Target, the CHAD domain-containing protein from Terriglobia: MHHIEWDEHAGAAANARRELPALVTEYFTHVRGLLAKDPPASKLHRVRLATKRLRYTLELFRPCYGPGLEKRMAELRQVQQLLGEVNDGVAGERLLMKAMKPSPQRARVRKFLEERAGQTARKFRKHWTEVFDAPGRERWWTGYLRREARKPGRAKA
Starting minibinder, the first baseline: MSDREALKKELKRVFSEVLKEVQRKKDEEYEDKKDDPDFEEKTARLFRLLEKITEELMDEFLS

Predicted structure:
Amino acid sequence: MHHIEWDEHAGAAANARRELPALVTEYFTHVRGLLAKDPPASKLHRVRLATKRLRYTLELFRPCYGPGLEKRMAELRQVQQLLGEVNDGVAGERLLMKAMKPSPQRARVRKFLEERAGQTARKFRKHWTEVFDAPGRERWWTGYLRREARKPGRAKA
Amino acid sequence: MSDREALKKELKRVFSEVLKEVQRKKDEEYEDKKDDPDFEEKTARLFRLLEKITEELMDEFLS
């Protein structure tokens, strides 16, 4: 994941216009690459971290944008919510399995929890493919970020 | 003891142990994390999740 290359000699809007579309493109490309391998629920943490990192970066540039950014941030928060559910399920499985002694019963419970985690991960993947990364959505992000960046707030005297 | 009864007994024990461990860890960390709003929310989410998973396990194996 690329770090923003801030140009201290350019205004915030110019930096946002240049850097944020590239960061979003890299996010979509990165997540597509991770998901193409059909990873188990326990390996979706990289998608979760990438999603959080993009959200925090966009928040730094909120003063450069209007309500259109809030619409896009809400979509990203929904992705973040689904990934949180996956992560919580993995954590819960670990706690329960740690407390159970080795036994045939433990093996049955583990299988059930692994299937449950798979269902949660598939729910995330379905949302990603059908909603967040639907045709045209990446351009909906990058076009907005490029076109609508403006000087933050009011000019100071 | 039947397989069903053995699993039911084990799940009740495990849920009790995990809840105690989560509560103990919360109490142990409280002074360091009491001003972090995510600490309480994360802990509450974990309690709710464990209850939900336990209910699902009971339904799957004991209904």
């Amino acid at each position: 994941m690329h770090h923003i290359e801030w140009d201290e000699h350019a205004g915030a809007a110019a930096n946002a216009r240049r850097e944020l579309p590239a960061l979003v493109t890299e996010y979509f490309t990165h997540v597509r690459g991770l998901l193409a391998k059909d990873p188990p629920a326990s390996k979706l943490h990289r998608v979760r971290l990438a999603t959080k990192r993009l959200r925090y970066t966009l928040e730094l540039f909120r003063p450069c944008y209007g309500p259109g950014l809030e619409k896009r941030m809400a979509e990203l928060r929904q992705v973040q919510q689904l990934l949180g559910e996956v992560n919580d399920g993995v954590a819960g499985e670990r706690l329960l399995m740690k407390a159970m002694k080795p036994s045939p019963q433990r093996a049955r419970v583990r299988k059930f929890l692994e299937e449950r985690a798979g269902q949660t991960a598939r729910k995330f993947r379905k949302h990603w493919t059908e909603v967040f990364d639907a045709p045209g959505r990446e351009r909906w992000w990058t076009g907005y970020l490029r076109r609508e960046a403006r000087k933050p707030g009011r000019a100071k005297a | 003891m039947s397989d069903r009864e053995a699993l039911k007994k084990e799940l009740k024990r495990v849920f009790s142990e995990v809840l105690k461990e989560v509560q103990r860890k919360k109490d142990e960390e409280y002074e360091d994390k009491k001003d972090d709003p995510d600490f309480e929310e994360k802990t509450a989410r974990l309690f709710r999740l464990l209850e939900k998973i336990t209910e699902e396990l009971m339904d799957e194996f004991l209904s």
Every structure and binding effect described here comes from computation; none was measured in a laboratory.

Problem: On the binder's helix 1, F15 has no steady target contact. On helix 2, L49 lies against the target's D88, and E60 against its F112. What happens with the substitutions F15→I, L49→D and E60→V together?

Solution: Predicted affinity rises by a large margin, and this candidate becomes the baseline. D49 stays beside D88 and gains a salt bridge with the target's R116. V60 keeps F112, while I15 only grazes L96. Elsewhere, the binder's D38 pairs with R55 and L11 reaches M100, though L57 loses V109. An acid facing R116 is a likely contributor, but the three substitutions arrive together, so none can claim the gain.

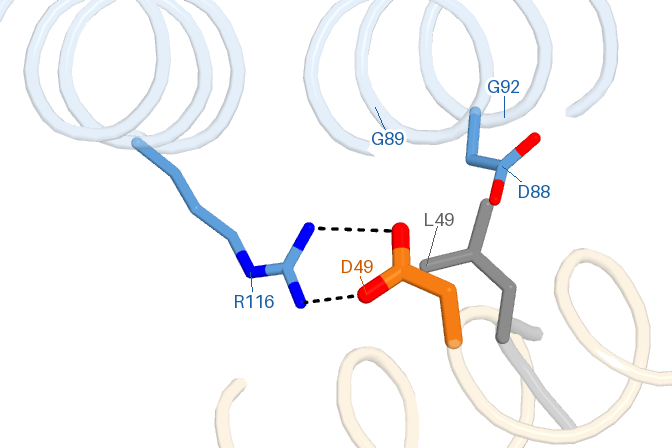
L49→D, with the old side chain in gray, the new one in orange and the target's D88, G89, G92 and R116 in blue. These views use one predicted model apiece and draw its polar contacts as dashes; the text counts only contacts that most of the models share.

Problem: Helix 1 of the binder offers E10, whose side chain hydrogen-bonds to the backbone of the target's K101, and V18, which sits against L95 and L96. On helix 2, the binder's K52 lightly brushes R116. Can the interface take E10→L, V18→R and K52→W?

Solution: This candidate ranks far lower, and the baseline stands. The model no longer places the binder with confidence, so there are no new contacts to read. One plausible strain is a charged arginine where V18 met two leucines, but the trial cannot separate the three.

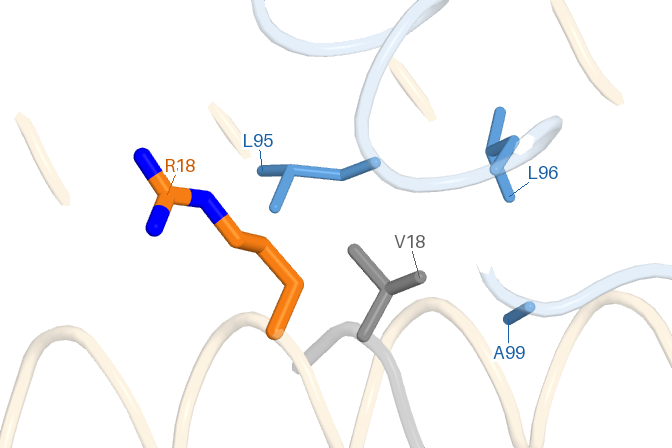
V18→R, laid onto the earlier design's pose, near the target's L95, L96 and A99.

Problem: The side chain of R13, on helix 1, hydrogen-bonds to the backbone of the target's A99. R45, on helix 2, forms a salt bridge with D88 and also touches G84. V60, near the end of that helix, covers F112. What if they become R13→K, R45→Y and V60→A?

Solution: Predicted affinity falls steeply, and the substitutions are dropped. Again the modelled pose is too uncertain to show what replaces the old contacts. Tyrosine lacks the positive charge that R45 offers D88, which may be part of the cost.

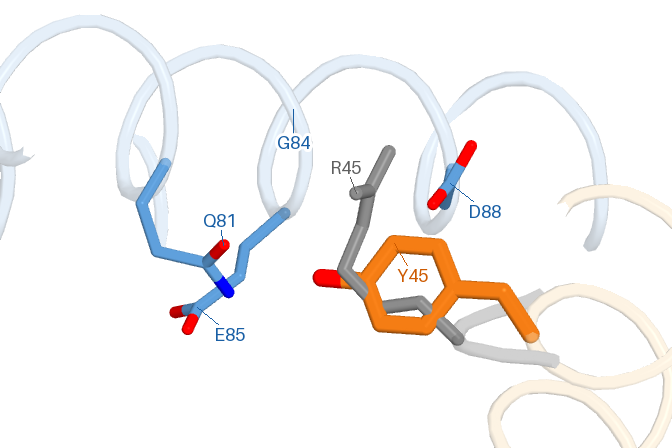
R45→Y, shown with the target's Q81, G84, E85 and D88.

Problem: V14, on the binder's helix 1, nestles against the target's L96, A99 and M100. What does trimming it, V14→A, do on its own?

Solution: The candidate ranks higher, and A14 joins the baseline. The smaller side chain keeps A99 but gives up L96 and M100. In exchange, the binder's I53 now meets L113, and L57 meets V109. Perhaps less bulk at 14 lets the helices settle closer elsewhere; the contacts fit that reading without proving it.

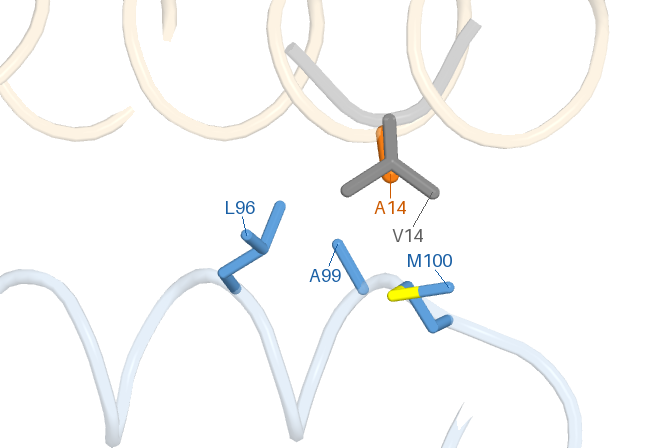
V14→A, beside the target's L96, A99 and M100.

Problem: L11, on helix 1, rests on the target's M100. On helix 2, R45 holds its salt bridge with D88, and L46 leans on the same residue. Do L11→M, R45→Y and L46→I preserve this arrangement?

Solution: They do not in the model: predicted affinity drops sharply, and the baseline is unchanged. No reliable pose emerges. L11→M and L46→I are modest swaps between greasy side chains, whereas R45→Y removes a charge, so the last is the likelier problem, though this remains untested alone.

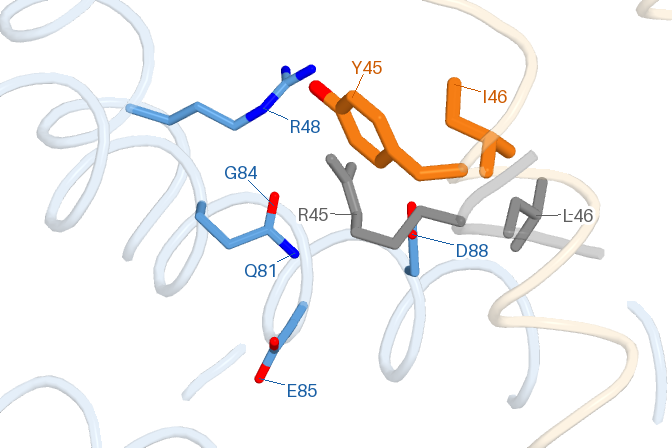
R45→Y and L46→I, near the target's R48, Q81, G84, E85 and D88.

Problem: At the start of helix 2, the binder's D38 forms a salt bridge with the target's R55 and a hydrogen bond with Y56. V22 grazes L95 from helix 1, and L50 grazes G92 from helix 2. How much do V22→A, D38→E and L50→V matter?

Solution: A great deal, by prediction: the candidate ranks far lower and is set aside. The binder's placement becomes unclear. Glutamate keeps the charge of D38 but is longer, which may suit this spot less well; the two trimmed hydrophobic residues could equally be at fault.

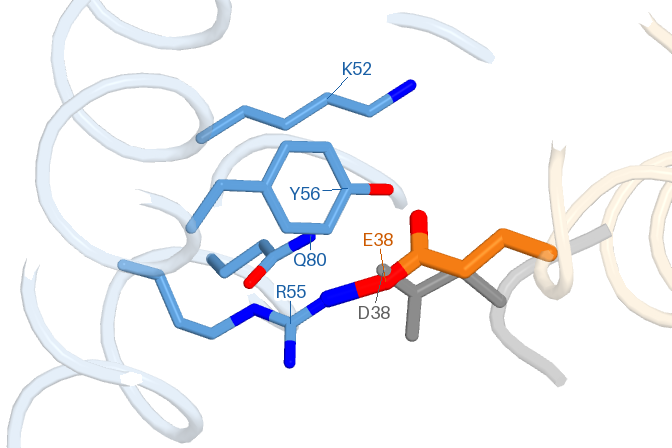
D38→E, with the target's K52, R55, Y56 and Q80.

Problem: Along helix 1, L7 covers the target's Q105, L11 covers M100, and E17 comes only just within reach of A99. What follows from L7→V, L11→Q and E17→I?

Solution: Another large fall in predicted affinity leaves the baseline where it was. The computed pose cannot be trusted in detail. Glutamine is polar where L11 met a methionine, and valine is smaller than L7, so lost greasy contact is a reasonable guess.

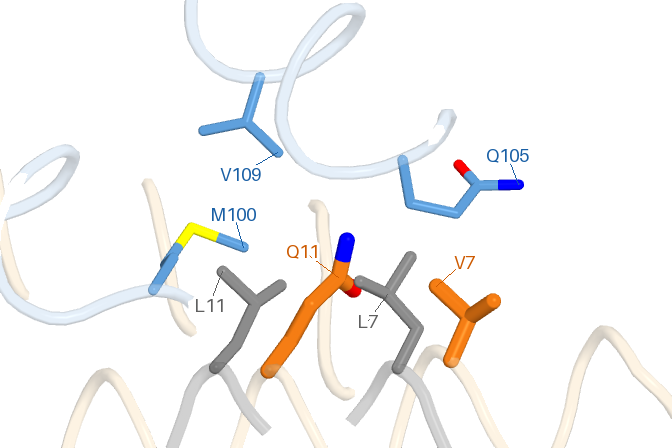
L11→Q and L7→V, laid onto the earlier design's pose, near the target's M100, Q105 and V109.

Problem: E10 still hydrogen-bonds through its side chain to the backbone of K101, I15 skims L96, and R45 pairs with D88. Can E10→V, I15→S and R45→K stand in for them?

Solution: The candidate ranks far below the baseline, which is kept. No dependable pose appears here either. Valine cannot make the side-chain hydrogen bond of E10, a plausible loss. Lysine does keep the positive charge at 45, so if that substitution hurts, charge alone is not enough there.

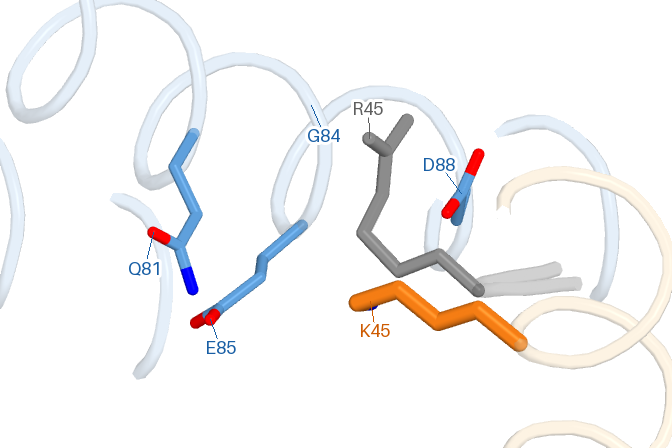
R45→K, shown with the target's Q81, G84, E85 and D88.

Problem: L7 touches Q105 from helix 1. On helix 2, the binder's K42 has no steady partner, and V60 lies on F112. What comes of L7→F, K42→D and V60→H?

Solution: Predicted affinity rises, and all three substitutions enter the baseline. F7 covers both Q105 and V109, D42 forms a salt bridge with the target's K52, and H60 stays on F112. The binder's D38 also pairs with that lysine, and D36 hydrogen-bonds to Y56. A larger aromatic at 7 and an acid near a lysine both make sense, but their shares are unknown.

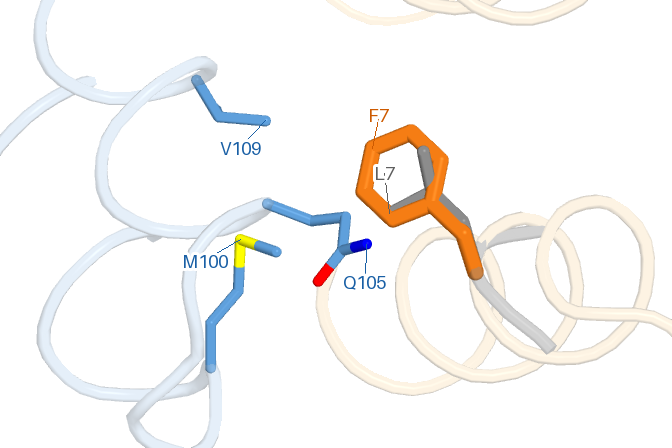
L7→F, near the target's M100, Q105 and V109.

Problem: I15, on helix 1, merely skims the target's L96. Would the longer I15→M do more?

Solution: The ranking hardly moves, so the baseline keeps I15. M15 does settle on L96, but the binder's L11 shifts its contact from M100 to L96. One greasy contact seems to be traded for another.

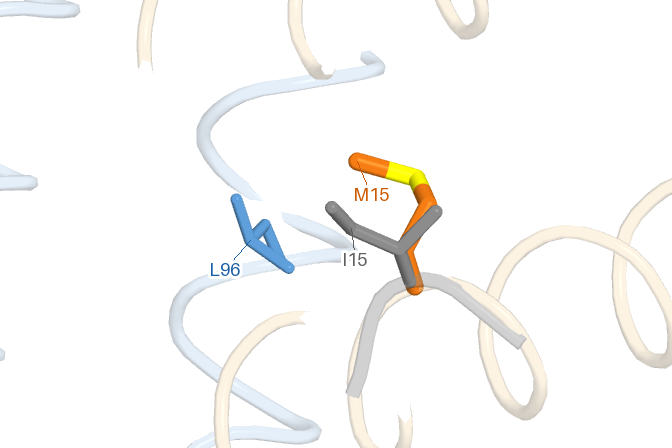
I15→M, beside the target's L96.

Problem: L46, on helix 2, leans on the target's D88. Does the position need a greasy side chain, or will L46→H serve?

Solution: Predicted affinity is essentially level, and L46 stays in the baseline. H46 still touches D88. Nearby, R45 no longer rests on D88, and the salt bridge to the target's K52 passes from the binder's D38 to D36. The position appears to tolerate a polar ring.

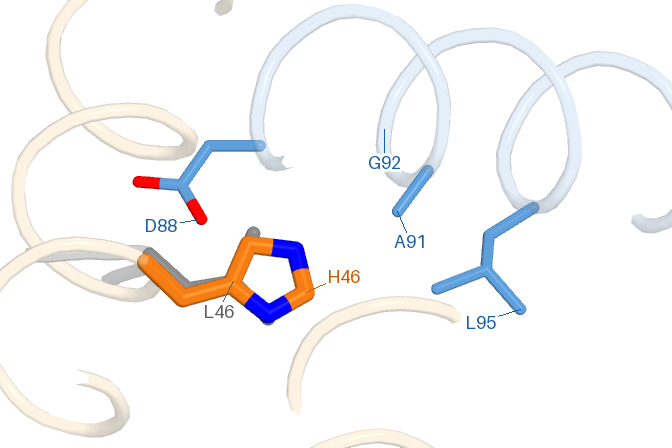
L46→H, with the target's D88, A91, G92 and L95.

Problem: A14 touches A99 and M100, E21 on the same helix brushes L95, and E41 on helix 2 brushes Q81. What do A14→I, E21→V and E41→D change?

Solution: The candidate ranks far lower and goes no further. I14 retains A99 and M100, yet E10 and R13 lose their hydrogen bonds to the target's backbone, and D36 loses Y56. E40 gains R55 and Q80, while D38 comes near the like-charged E59. Extra bulk at 14 may disturb its neighbors, though the other two substitutions blur the picture.

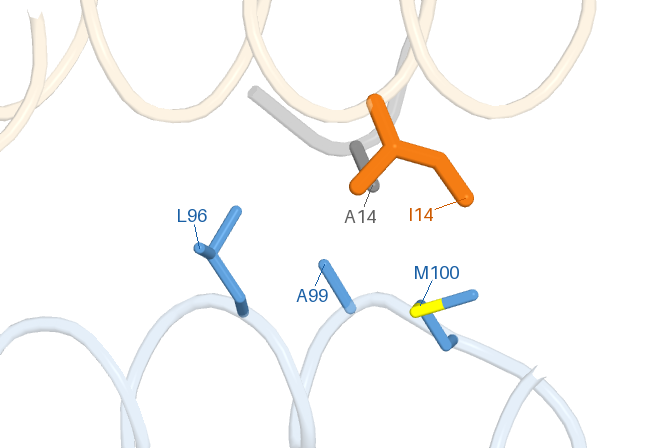
A14→I, near the target's L96, A99 and M100.

Problem: V18 covers L95 and L96. On helix 2, D49 and E56 both form salt bridges with R116, and E56 also touches F112. Can V18→S, D49→N and E56→Y keep the hold?

Solution: Not fully: predicted affinity falls, and the baseline remains. S18 hydrogen-bonds to the backbone of L95 but loses L96. N49 keeps D88, and Y56 keeps F112 and R116, but both salt bridges vanish because neither new side chain carries a negative charge. That is a likely cost, shared in unknown measure with V18→S.

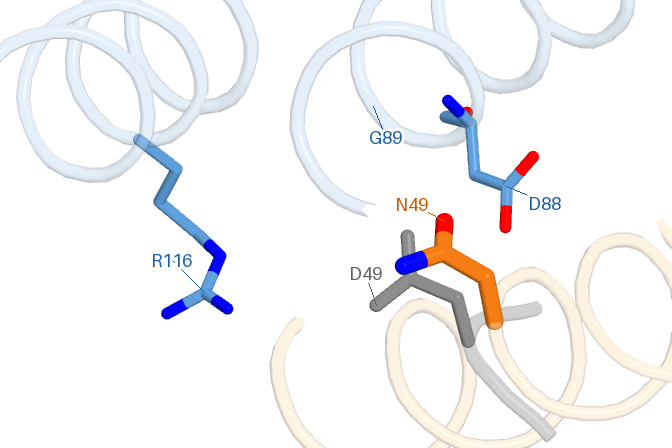
D49→N, beside the target's D88, G89 and R116.

Problem: L50, on helix 2, barely meets the target's G92. Could L50→R, tried alone, find more to hold?

Solution: It finds more, yet the candidate ranks lower and is not adopted. R50 hydrogen-bonds to the backbone of D88 and covers G92, but sits near R116, where like charges probably repel. R45 also turns from G84's backbone and D88 toward Q81 and E85.

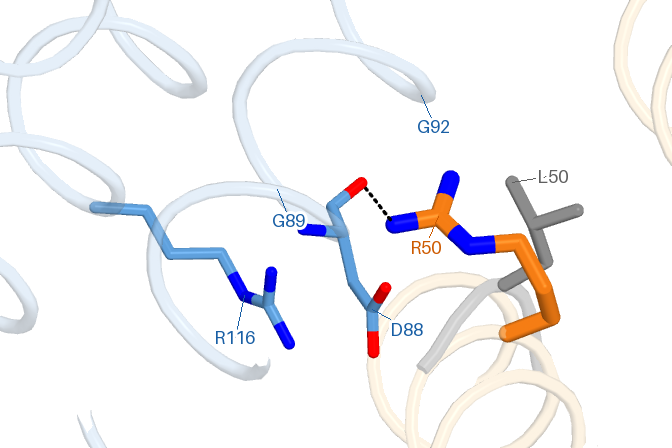
L50→R, with the target's D88, G89, G92 and R116.

Problem: A14 sits on A99 and M100, V22 grazes L95, and L57, on helix 2, covers V109 and F112. What if they become A14→Y, V22→F and L57→E?

Solution: Predicted affinity collapses, and the baseline survives. The pose is no longer well defined. A charged glutamate is a poor match for V109 and F112, and tyrosine is far bulkier than alanine; either could explain the fall.

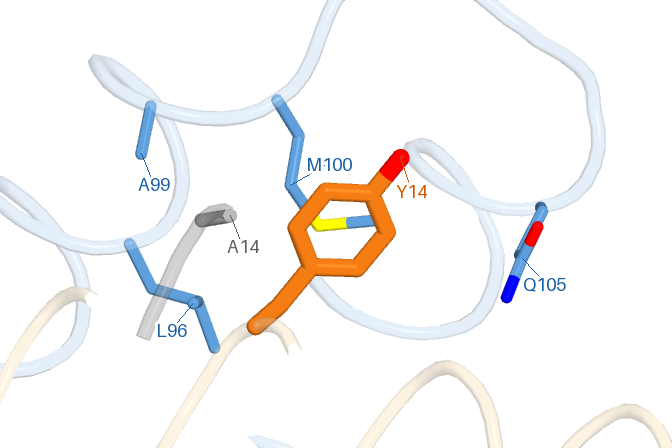
A14→Y, near the target's L96, A99, M100 and Q105.

Problem: E17, on helix 1, rests against A99. Does shortening it, E17→D, matter?

Solution: Barely: the two rank about equal, and E17 is retained. D17 touches A99 more lightly, A14 loses M100, and the binder's K52 comes near the like-charged R116. The charge at 17 is unchanged, which may be why so little moves.

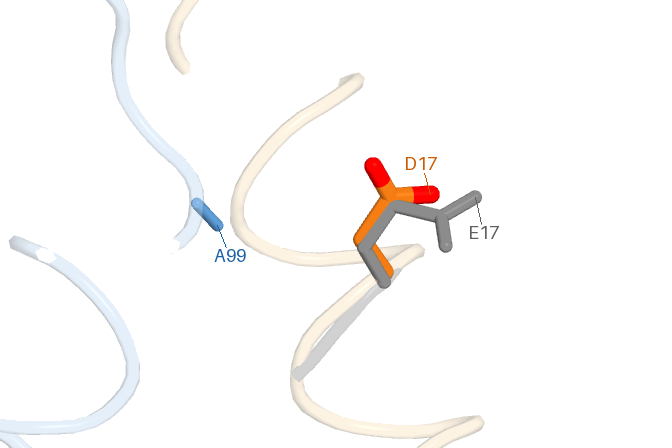
E17→D, beside the target's A99.

The best design overall is the baseline set by L7→F, K42→D and V60→H, which also carries V14→A, F15→I and L49→D. It is predicted to bind far better than the starting design: MSDREAFKKELKRAISEVLKEVQRKKDEEYEDKKDDPDFEEDTARLFRDLEKITEELMDHFLS

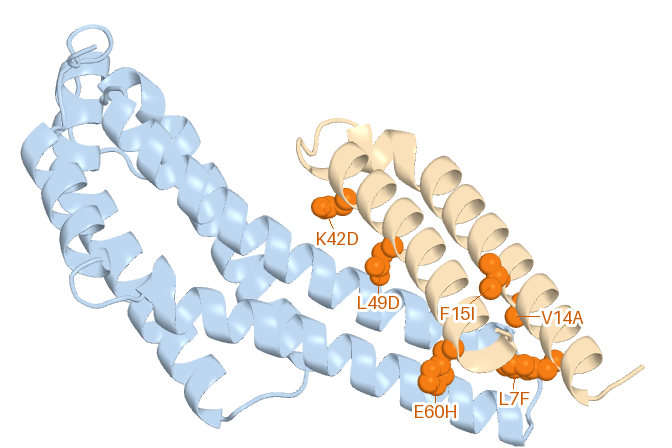
The whole final complex, with the target in pale blue, the binder in pale orange and the side chains that differ from the start as orange spheres.

What does this target want from a binder? The predictions favor a first helix with a large hydrophobic residue at 7, ideally phenylalanine, over Q105 and V109, and leucine at 11 near M100. Position 14 should stay small: alanine wins alone, while both bulkier replacements sit in losing groups. Valine at 18 suits L95 and L96. E10 and R13 appear worth keeping for their hydrogen bonds to the target's backbone.

On the second helix, acids suit the target's basic patches: D38 and D42 near K52 and R55, D49 and E56 near R116. R45 faces D88, and every group that replaces it fares badly. I53 and L57 supply greasy contact around V109, F112 and L113, and H60 adds cover on F112. Positions 15, 17 and 46 accept the mild single substitutions tried.

What should be avoided is positive charge at 50, close to R116, the one clear warning from a substitution tested alone. Charge at 18 or 57, and bulk at 14, also look risky, but those losses came in groups, so the blame remains provisional.